Nanobody variants against a Pikeienuella antibiotic biosynthesis monooxygenase

The starting design is a nanobody (VHH) that sits across helices and strands of an antibiotic biosynthesis monooxygenase from Pikeienuella. All structures and binding outcomes here are predictions, with no measured affinities behind them.

Target sequence, possibly a single domain of the protein: MIVITGEIEFHPEDAWPAMSAALAMMESSAAEDGCFVYRFYADILNPRRFRVYEEWRDEAALQAHFRSPHMAVFQEKLGKLRVLDRRLYRMSVDVVASLGAGAGGV

Starting binder: EVQLVESGGGLVQAGGSLRLSCVASGITSSLDLAAWYRQPPGNERDWVATISGDVTDYADSVKGRFTVSRDNAKNTLYLQMNSLEPEDTATYYCWDYGNLIWGQGTLVTVSS

This is the structural model for those sequences.
């Protein structure tokens, strides 16, 4: 499993178009085969800063995401926005375990 | 500040070859997930090739003719273009997924 996560901060004047682009991208990406999670979260202390969190089954699923029509639309929208800060990381994940189930959980 | 700078474009005859480079500066991470796109004159930007780690993928129209590669030591993404056709005429852009940024583009013109 591959995790992509990081933060993106937009210029204050671009906050609404940035949120609109993020919403459209999140909705389309969640429908992709091999996408387990695709979410943007606004920072409570600075709503112009978003954390993206993505979970992908494998490299093939991630590459299909890259070539998708909604990725091209998102990239075009981002090209019109003023990004003040961006930092994304890729992680390879071998084990996922629930912490919320407790001893008797199923 | 993060910047992507493409180079290596130019005029070439059909059947010829070019090698494009995309140099990243100000990046704190490698070009681990990156792509080449192209915009033909008067048309939309089209996906060409993706590199993710060591895995590559190509648009059907360039498969077998184009090769994407990366040199991590130089923070550089390459596109080797062979057997060029007039339909390959476009401005070529690199995209870095990790930094969500485009390069400025480099023009490739393929004459018949």
């Amino acid at each position: 499993m591959i995790v992509i996560t990081g933060e993106i901060e937009f210029h204050p004047e671009d906050a609404w178009p940035a949120m609109s682009a993020a919403l459209a991208m999140m909705e389309s990406s969640a429908a992709e085969d091999g996408c387990f999670v695709y979410r943007f979260y606004a920072d409570i202390l600075n709503p112009r800063r978003f954390r993206v969190y993505e979970e992908w089954r494998d490299e093939a699923a991630l590459q299909a995401h890259f070539r998708s029509p909604h990725m091209a639309v998102f990239q075009e929208k981002l090209g019109k926005l003023r990004v003040l800060d961006r930092r994304l990381y890729r992680m390879s994940v071998d084990v996922v375990a629930s912490l919320g189930a407790g001893a008797g959980g199923v | 500040e993060v910047q992507l700078v493409e180079s290596g474009g130019g005029l070439v005859q059909a059947g010829g070859s070019l090698r494009l480079s995309c140099v990243a500066s100000g990046i704190t991470s490698s070009l681990d997930l990156a792509a080449w796109y192209r915009q033909p004159p008067g048309n939309e930007r089209d996906w060409v090739a993706t590199i993710s780690g060591d895995v590559t993928d190509y648009a059907d129209s360039v498969k077998g003719r184009f090769t994407v590669s990366r040199d991590n030591a130089k923070n550089t993404l390459y596109l080797q273009m062979n057997s060029l056709e007039p339909e390959d005429t476009a401005t070529y852009y690199c995209w870095d997924y990790g930094n969500l940024i485009w390069g400025q583009g480099t023009l490739v013109t393929v004459s018949s």

Numbering is sequential along each chain and follows no antibody scheme. The binder's CDR1 and CDR2 lie around target E59, Q63, F66 and R90. Its framework meets the helices at target R67 and Q75, and its CDR3 reaches strand residues including target I4, I8, E54 and L88. Each variant is built on and compared with the parent, the best design up to that point.

1. L100G edits CDR3, where the binder's leucine rests against target I8, L78 and L88. The variant is predicted to lose much of its affinity, and the parent stays. It has no reliable docked position. Glycine probably leaves this hydrophobic patch uncovered and makes the loop more flexible.

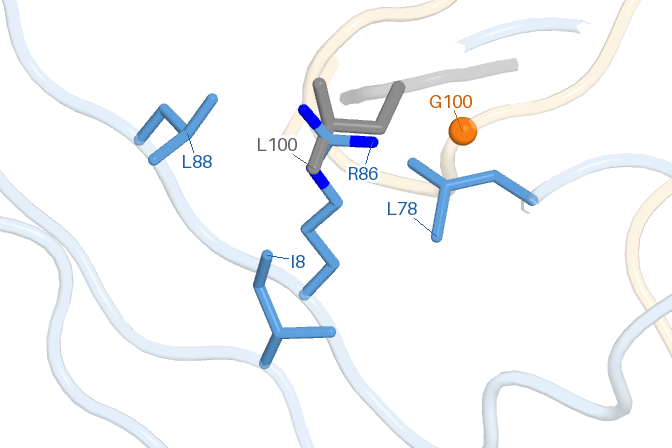
L100G near target I8, L78, R86 and L88, with the old side chain gray, the new one orange and target residues blue. Here and below, any dashes link polar atoms that lie close in one sampled model; the description keeps to bonds found in a majority of the models.

2. A35S replaces a CDR1 alanine that has no consistent contact with the target. Probably, the edit leaves the binder holding the target about as tightly, so it is not kept. The serine only grazes target F66 and seems too small to add useful contact.

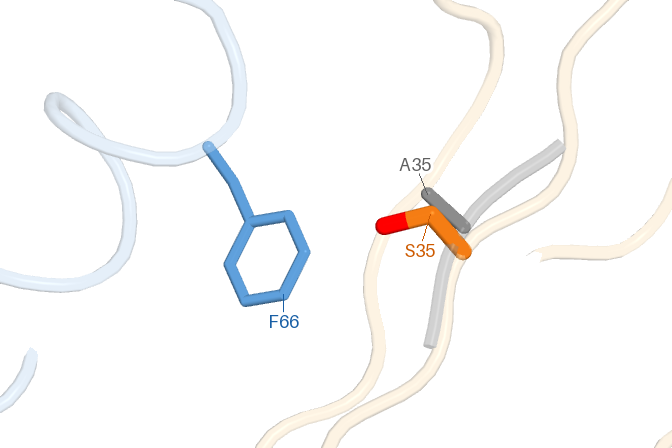
A35S beside target F66.

3. Y97T replaces a CDR3 tyrosine that lies against target I4, F66 and M71 and hydrogen-bonds to target E54 and H65. After the edit, predicted affinity is far lower, and the parent is unchanged. The variant does not dock convincingly. Threonine keeps a hydroxyl, but likely lacks both the reach for those polar partners and the surface of the ring.

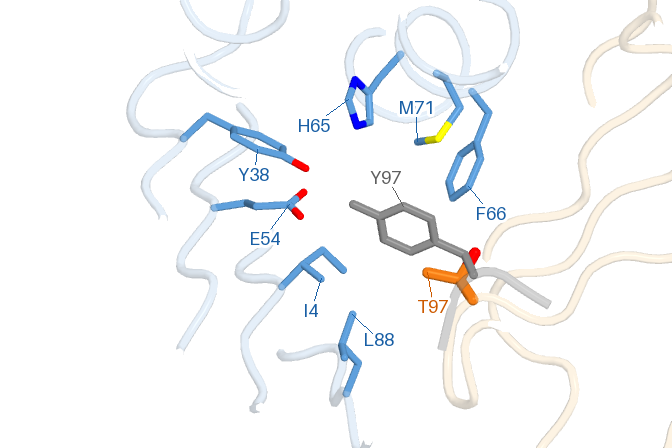
Y97T among target I4, E54, H65, F66 and M71.

4. L33I/A34V edits CDR1, where binder L33 contacts target L62 and F66 and binder A34 has no lasting partner. What follows for predicted binding is enhancement, and this variant becomes the parent. The isoleucine lies against target F66 and R90, while the valine stays out of steady contact. These β-branched residues may improve the fit or stabilize the local backbone, but their contributions cannot be separated.

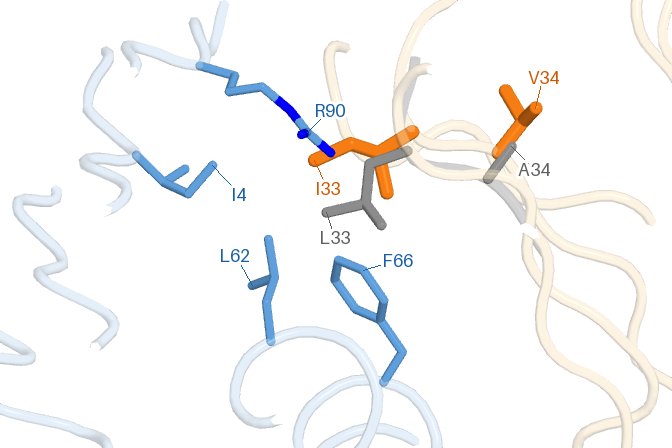
L33I/A34V with target I4, L62, F66 and R90.

5. S52T/G53P edits CDR2, where binder S52 hydrogen-bonds to target E59 and R90 and binder G53 brushes target R90. The variant loses a great deal of predicted affinity and is dropped. No dependable binding arrangement emerges. The added methyl may crowd the hydrogen bonds, or proline may force a backbone shape that does not suit the turn.

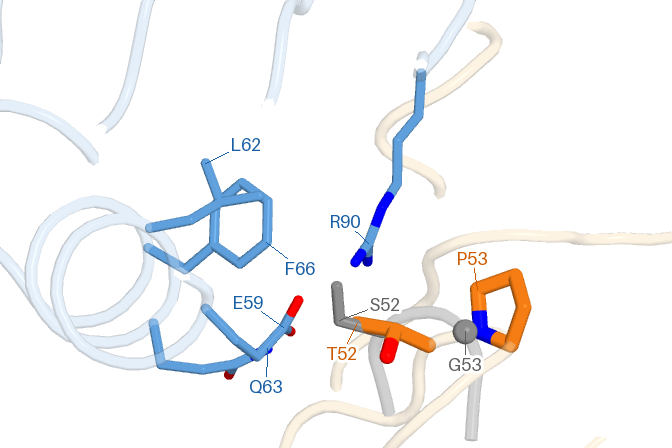
S52T/G53P near target E59, Q63, F66 and R90.

6. G98S/L100W edits CDR3. Binder G98 forms a backbone-to-backbone hydrogen bond with target L88, while binder L100 covers target I8, L78 and L88 and bonds through its backbone to target R86. The pair probably leaves binding far weaker, and the parent stands. The complex cannot be modelled with confidence. Tryptophan may overfill the leucine's site, though serine could also disturb the backbone pairing.

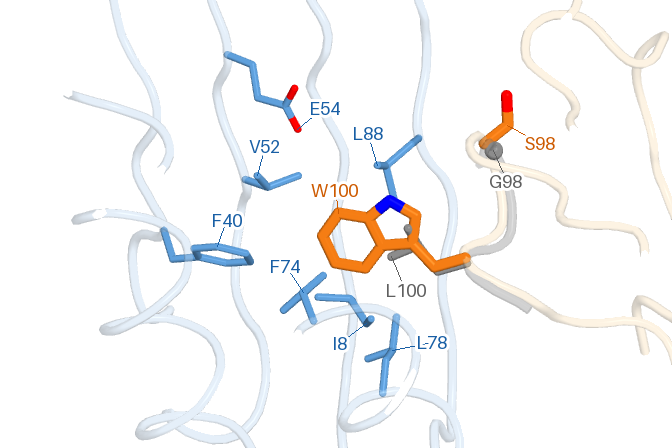
G98S/L100W with target I8, F74, L78 and L88.

7. G53T replaces the CDR2 glycine that lightly touches target R90. After the edit, modelled affinity is lower, so the glycine stays. Threonine gains a hydrogen bond to target R90, but binder D57 loses its packing against target Q63, and binder L100 loses its backbone bond to target R86. A branched residue in this turn may shift the binder enough to outweigh the local gain.

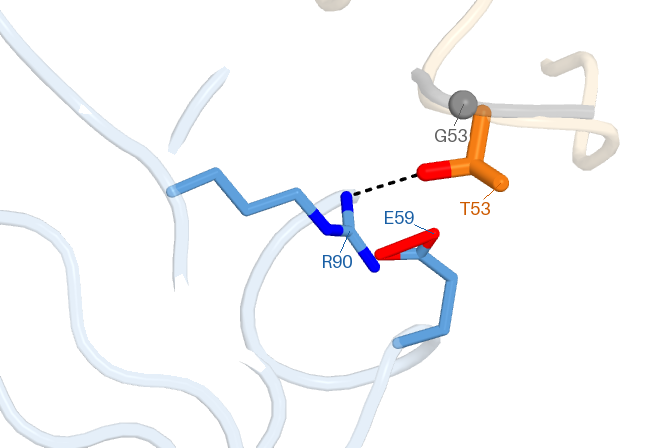
G53T beside target E59 and R90.

8. N99E replaces a CDR3 asparagine that rests on target R86 and hydrogen-bonds to it through the backbone. The predicted result is essentially no net effect, and the edit is not carried forward. Glutamate keeps the backbone bond but forms no salt bridge with that arginine. Elsewhere, binder R45 gains a salt bridge to target E76, while binder G98 and L100 lose their backbone bonds to target L88 and R86. The gain and losses may roughly cancel.

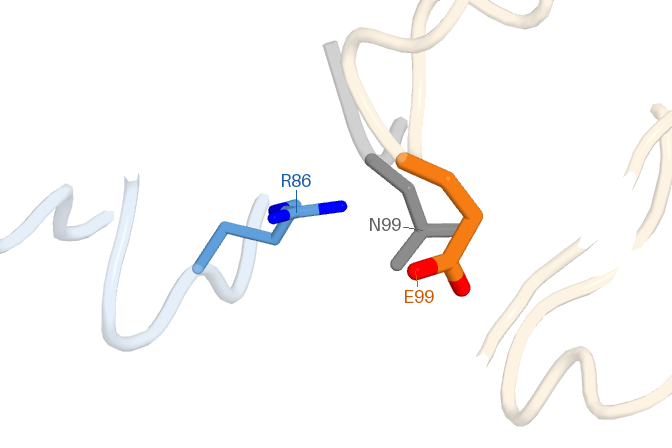
N99E beside target R86.

9. D57N/Y97R edits CDR2 and CDR3. Binder D57 lies against target Q63 and forms a salt bridge with target R67, while binder Y97 bonds to target E54 and contacts target F66, M71 and L88. The variant is expected to lose much of its affinity and is set aside. Its placement on the target is uncertain. Asparagine removes the charge facing target R67, and arginine puts a charge among largely hydrophobic residues, so either could be responsible.

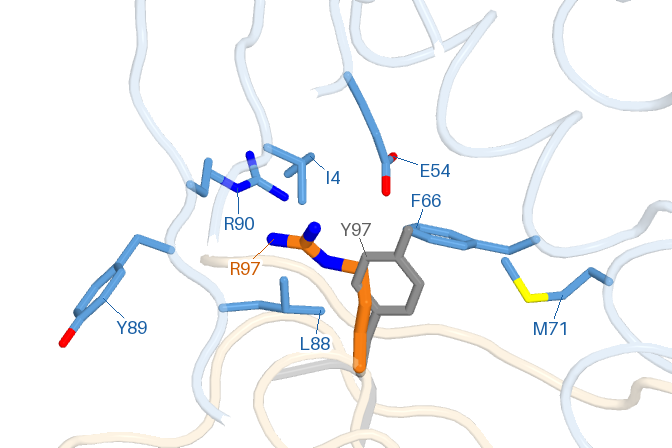
Y97R laid onto the parent's pose, with target I4, E54, F66, M71 and L88.

10. L100Y replaces the CDR3 leucine that covers target I8, L78 and L88 and makes a backbone bond to target R86. Probably, the edit leaves the binder holding the target less tightly, and the leucine is retained. Tyrosine keeps all these contacts and also reaches target F74, so the contacts alone do not explain the loss. A rigid ring with a polar tip may suit the site less well than leucine does.

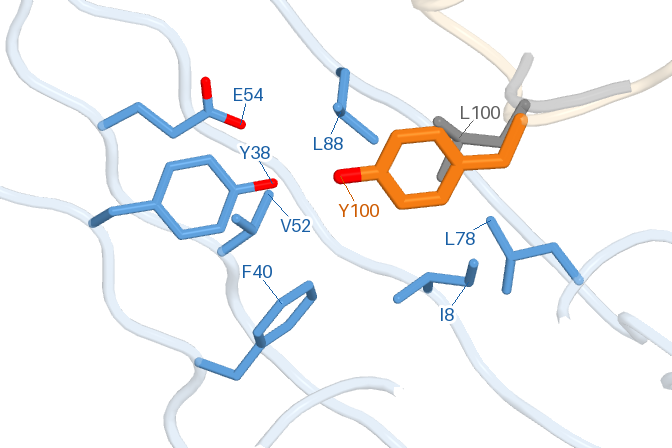
L100Y among target I8, E54, L78 and L88.

11. G98Q/N99Q edits the CDR3 residues whose backbones bond to target L88 and R86, respectively, with binder N99 also resting on that arginine. After these edits, predicted affinity is lower, and the parent stays. Both backbone bonds survive, but the packing on target R86 is gone. That loss alone is a weak explanation, since N99E tolerated it. The longer side chains may cost flexibility without finding new partners.

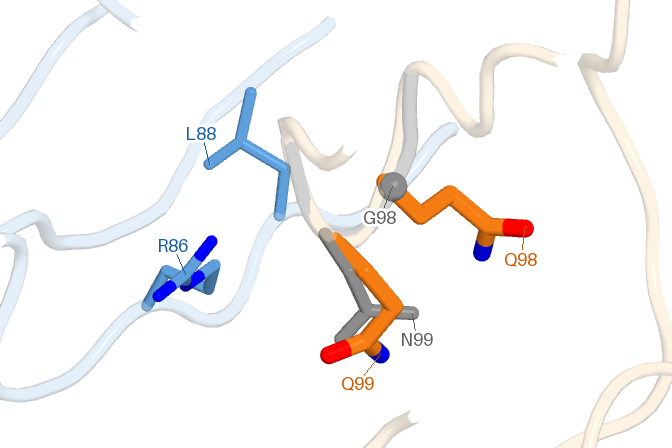
G98Q/N99Q with target R86 and L88.

12. S52R/T56I edits CDR2, where binder S52 bonds to target E59 and R90 and binder T56 skims target Q63. What follows for predicted binding is severe impairment, and neither edit is kept. No trustworthy complex is found. Arginine may be too large here and be repelled by target R90, although the isoleucine's part is unknown.

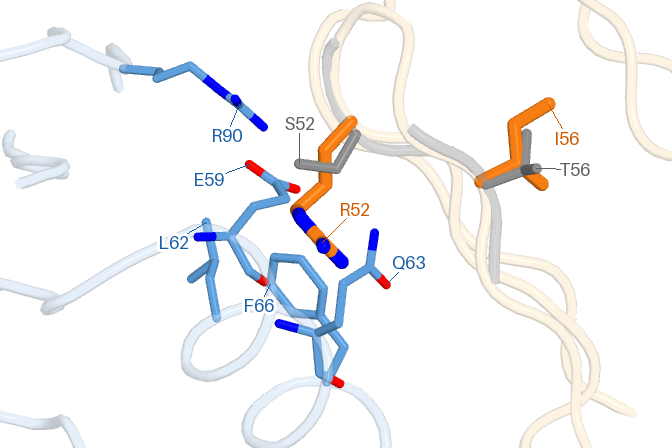
S52R/T56I laid onto the parent's pose, with target E59, Q63, F66 and R90.

13. A35W replaces the CDR1 alanine, which still makes no regular contact with the target. The variant gains a great deal of predicted affinity and becomes the parent. Tryptophan lies against target F66, M71 and Q75 and hydrogen-bonds to the backbone of target F66, a bond that binder Y37 gives up. Binder Y37 now rests on target A72, binder R45 forms a salt bridge with target E76, and binder N99 gains a hydrogen bond to target R86. Binder S52 loses its bond to target E59, and binder D57 its packing on target Q63. The indole probably fills space that alanine and serine both leave empty, with its NH satisfying a backbone carbonyl.

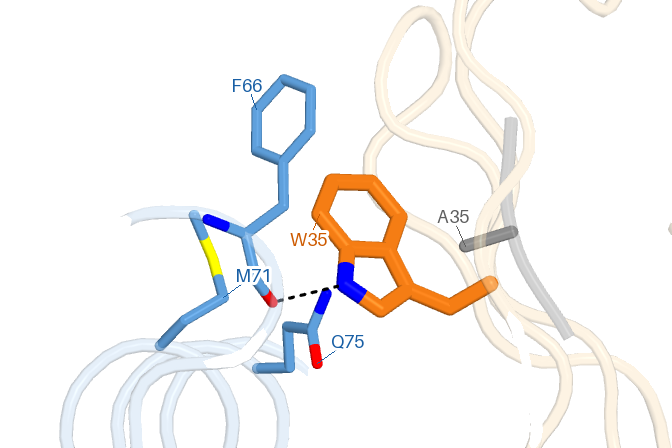
A35W with target F66, M71 and Q75.

14. D57W replaces the CDR2 aspartate that forms a salt bridge with target R67. Probably, the edit leaves binding far weaker, so the aspartate stays. The variant finds no well-defined position on the target. Tryptophan removes the charge pair and adds bulk, and either change may unsettle this part of the interface.

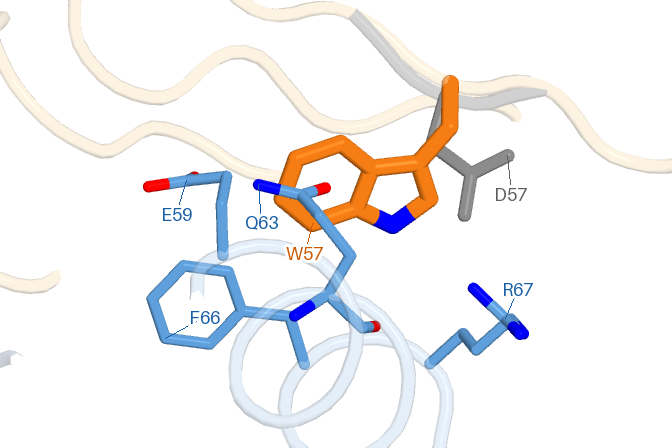
D57W laid onto the parent's pose, with target E59, Q63, F66 and R67.

15. D32Y replaces a CDR1 aspartate that formed a salt bridge with target R90 in the starting design but has no stable contact in the parent. After the edit, predicted affinity is higher, and the variant becomes the parent. Tyrosine makes only glancing contact with target R90, which does little to explain the gain. An indirect effect on the loop is possible.

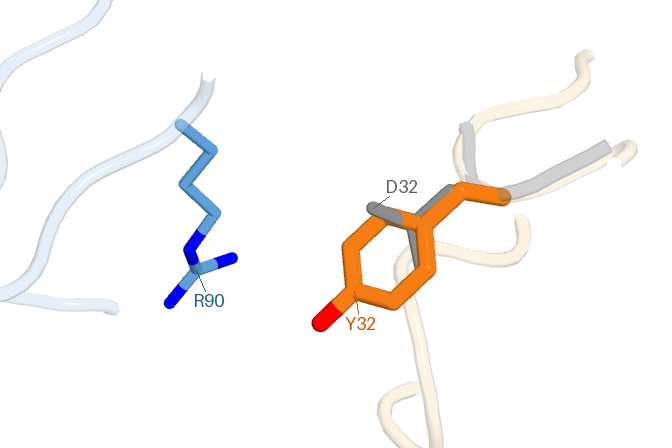
D32Y beside target R90.

16. W95I replaces a CDR3 tryptophan that lies against target Q75 and L78. The expected consequence for binding is a large impairment, and the parent is kept. The variant has no credible bound arrangement. Isoleucine is hydrophobic too, but probably cannot supply the broad, flat surface that meets this helix.

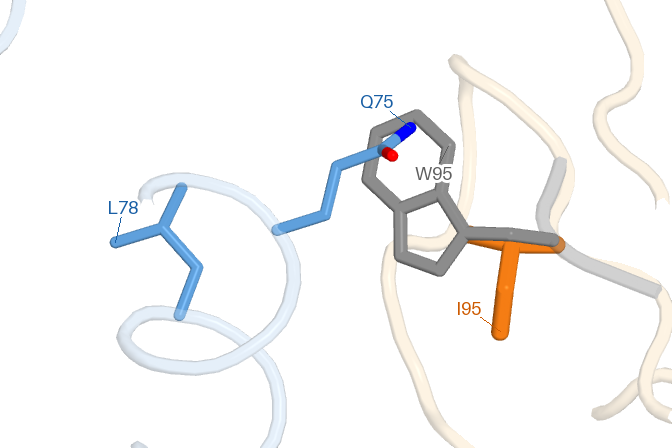
W95I with target Q75 and L78.

The best design overall is variant 15, which carries D32Y/L33I/A34V/A35W. Its interface is modelled with confidence, and it is predicted to bind far better than the starting design.

Final binder: EVQLVESGGGLVQAGGSLRLSCVASGITSSLYIVWWYRQPPGNERDWVATISGDVTDYADSVKGRFTVSRDNAKNTLYLQMNSLEPEDTATYYCWDYGNLIWGQGTLVTVSS

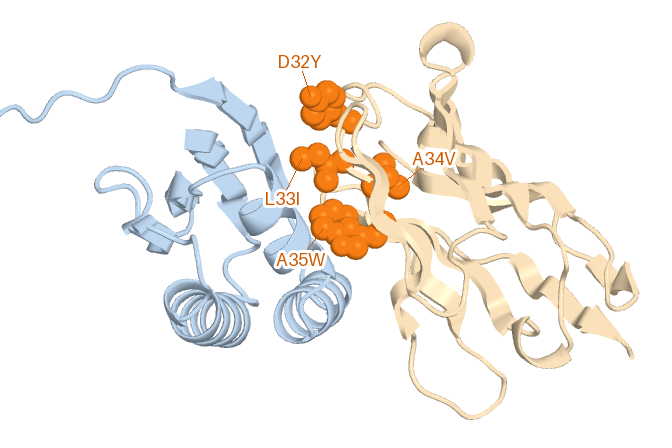
The final complex, with the target pale blue, the binder pale orange and side chains that differ from the start as orange spheres.

Against this target, the predictions favor large aromatic side chains at the core of the interface. Binder W35 covers target F66 and M71, and joins binder Y37, W95 and W102 around target Q75. Binder Y97 combines ring packing with a hydrogen bond to target E54. The patch around target I8 and L88 prefers a medium aliphatic residue at binder position 100, where leucine does better than glycine or tyrosine. In CDR1, the predictions also favor Y32 and the I33/V34 pair, for less clear reasons.

Around the core, they favor an acidic residue at binder position 57 facing target R67, and the small binder residues S52 and G53 near target R90, although position 52 was only edited alongside another. Binder R45 pairs with target E76, and binder position 99 accepts asparagine or glutamate beside target R86. The changes to avoid are shrinking binder W95 or Y97, adding bulk at binder positions 52, 53, 57 or 100, and removing the charge at 57. An extra contact does not ensure a predicted gain, as G53T and L100Y show.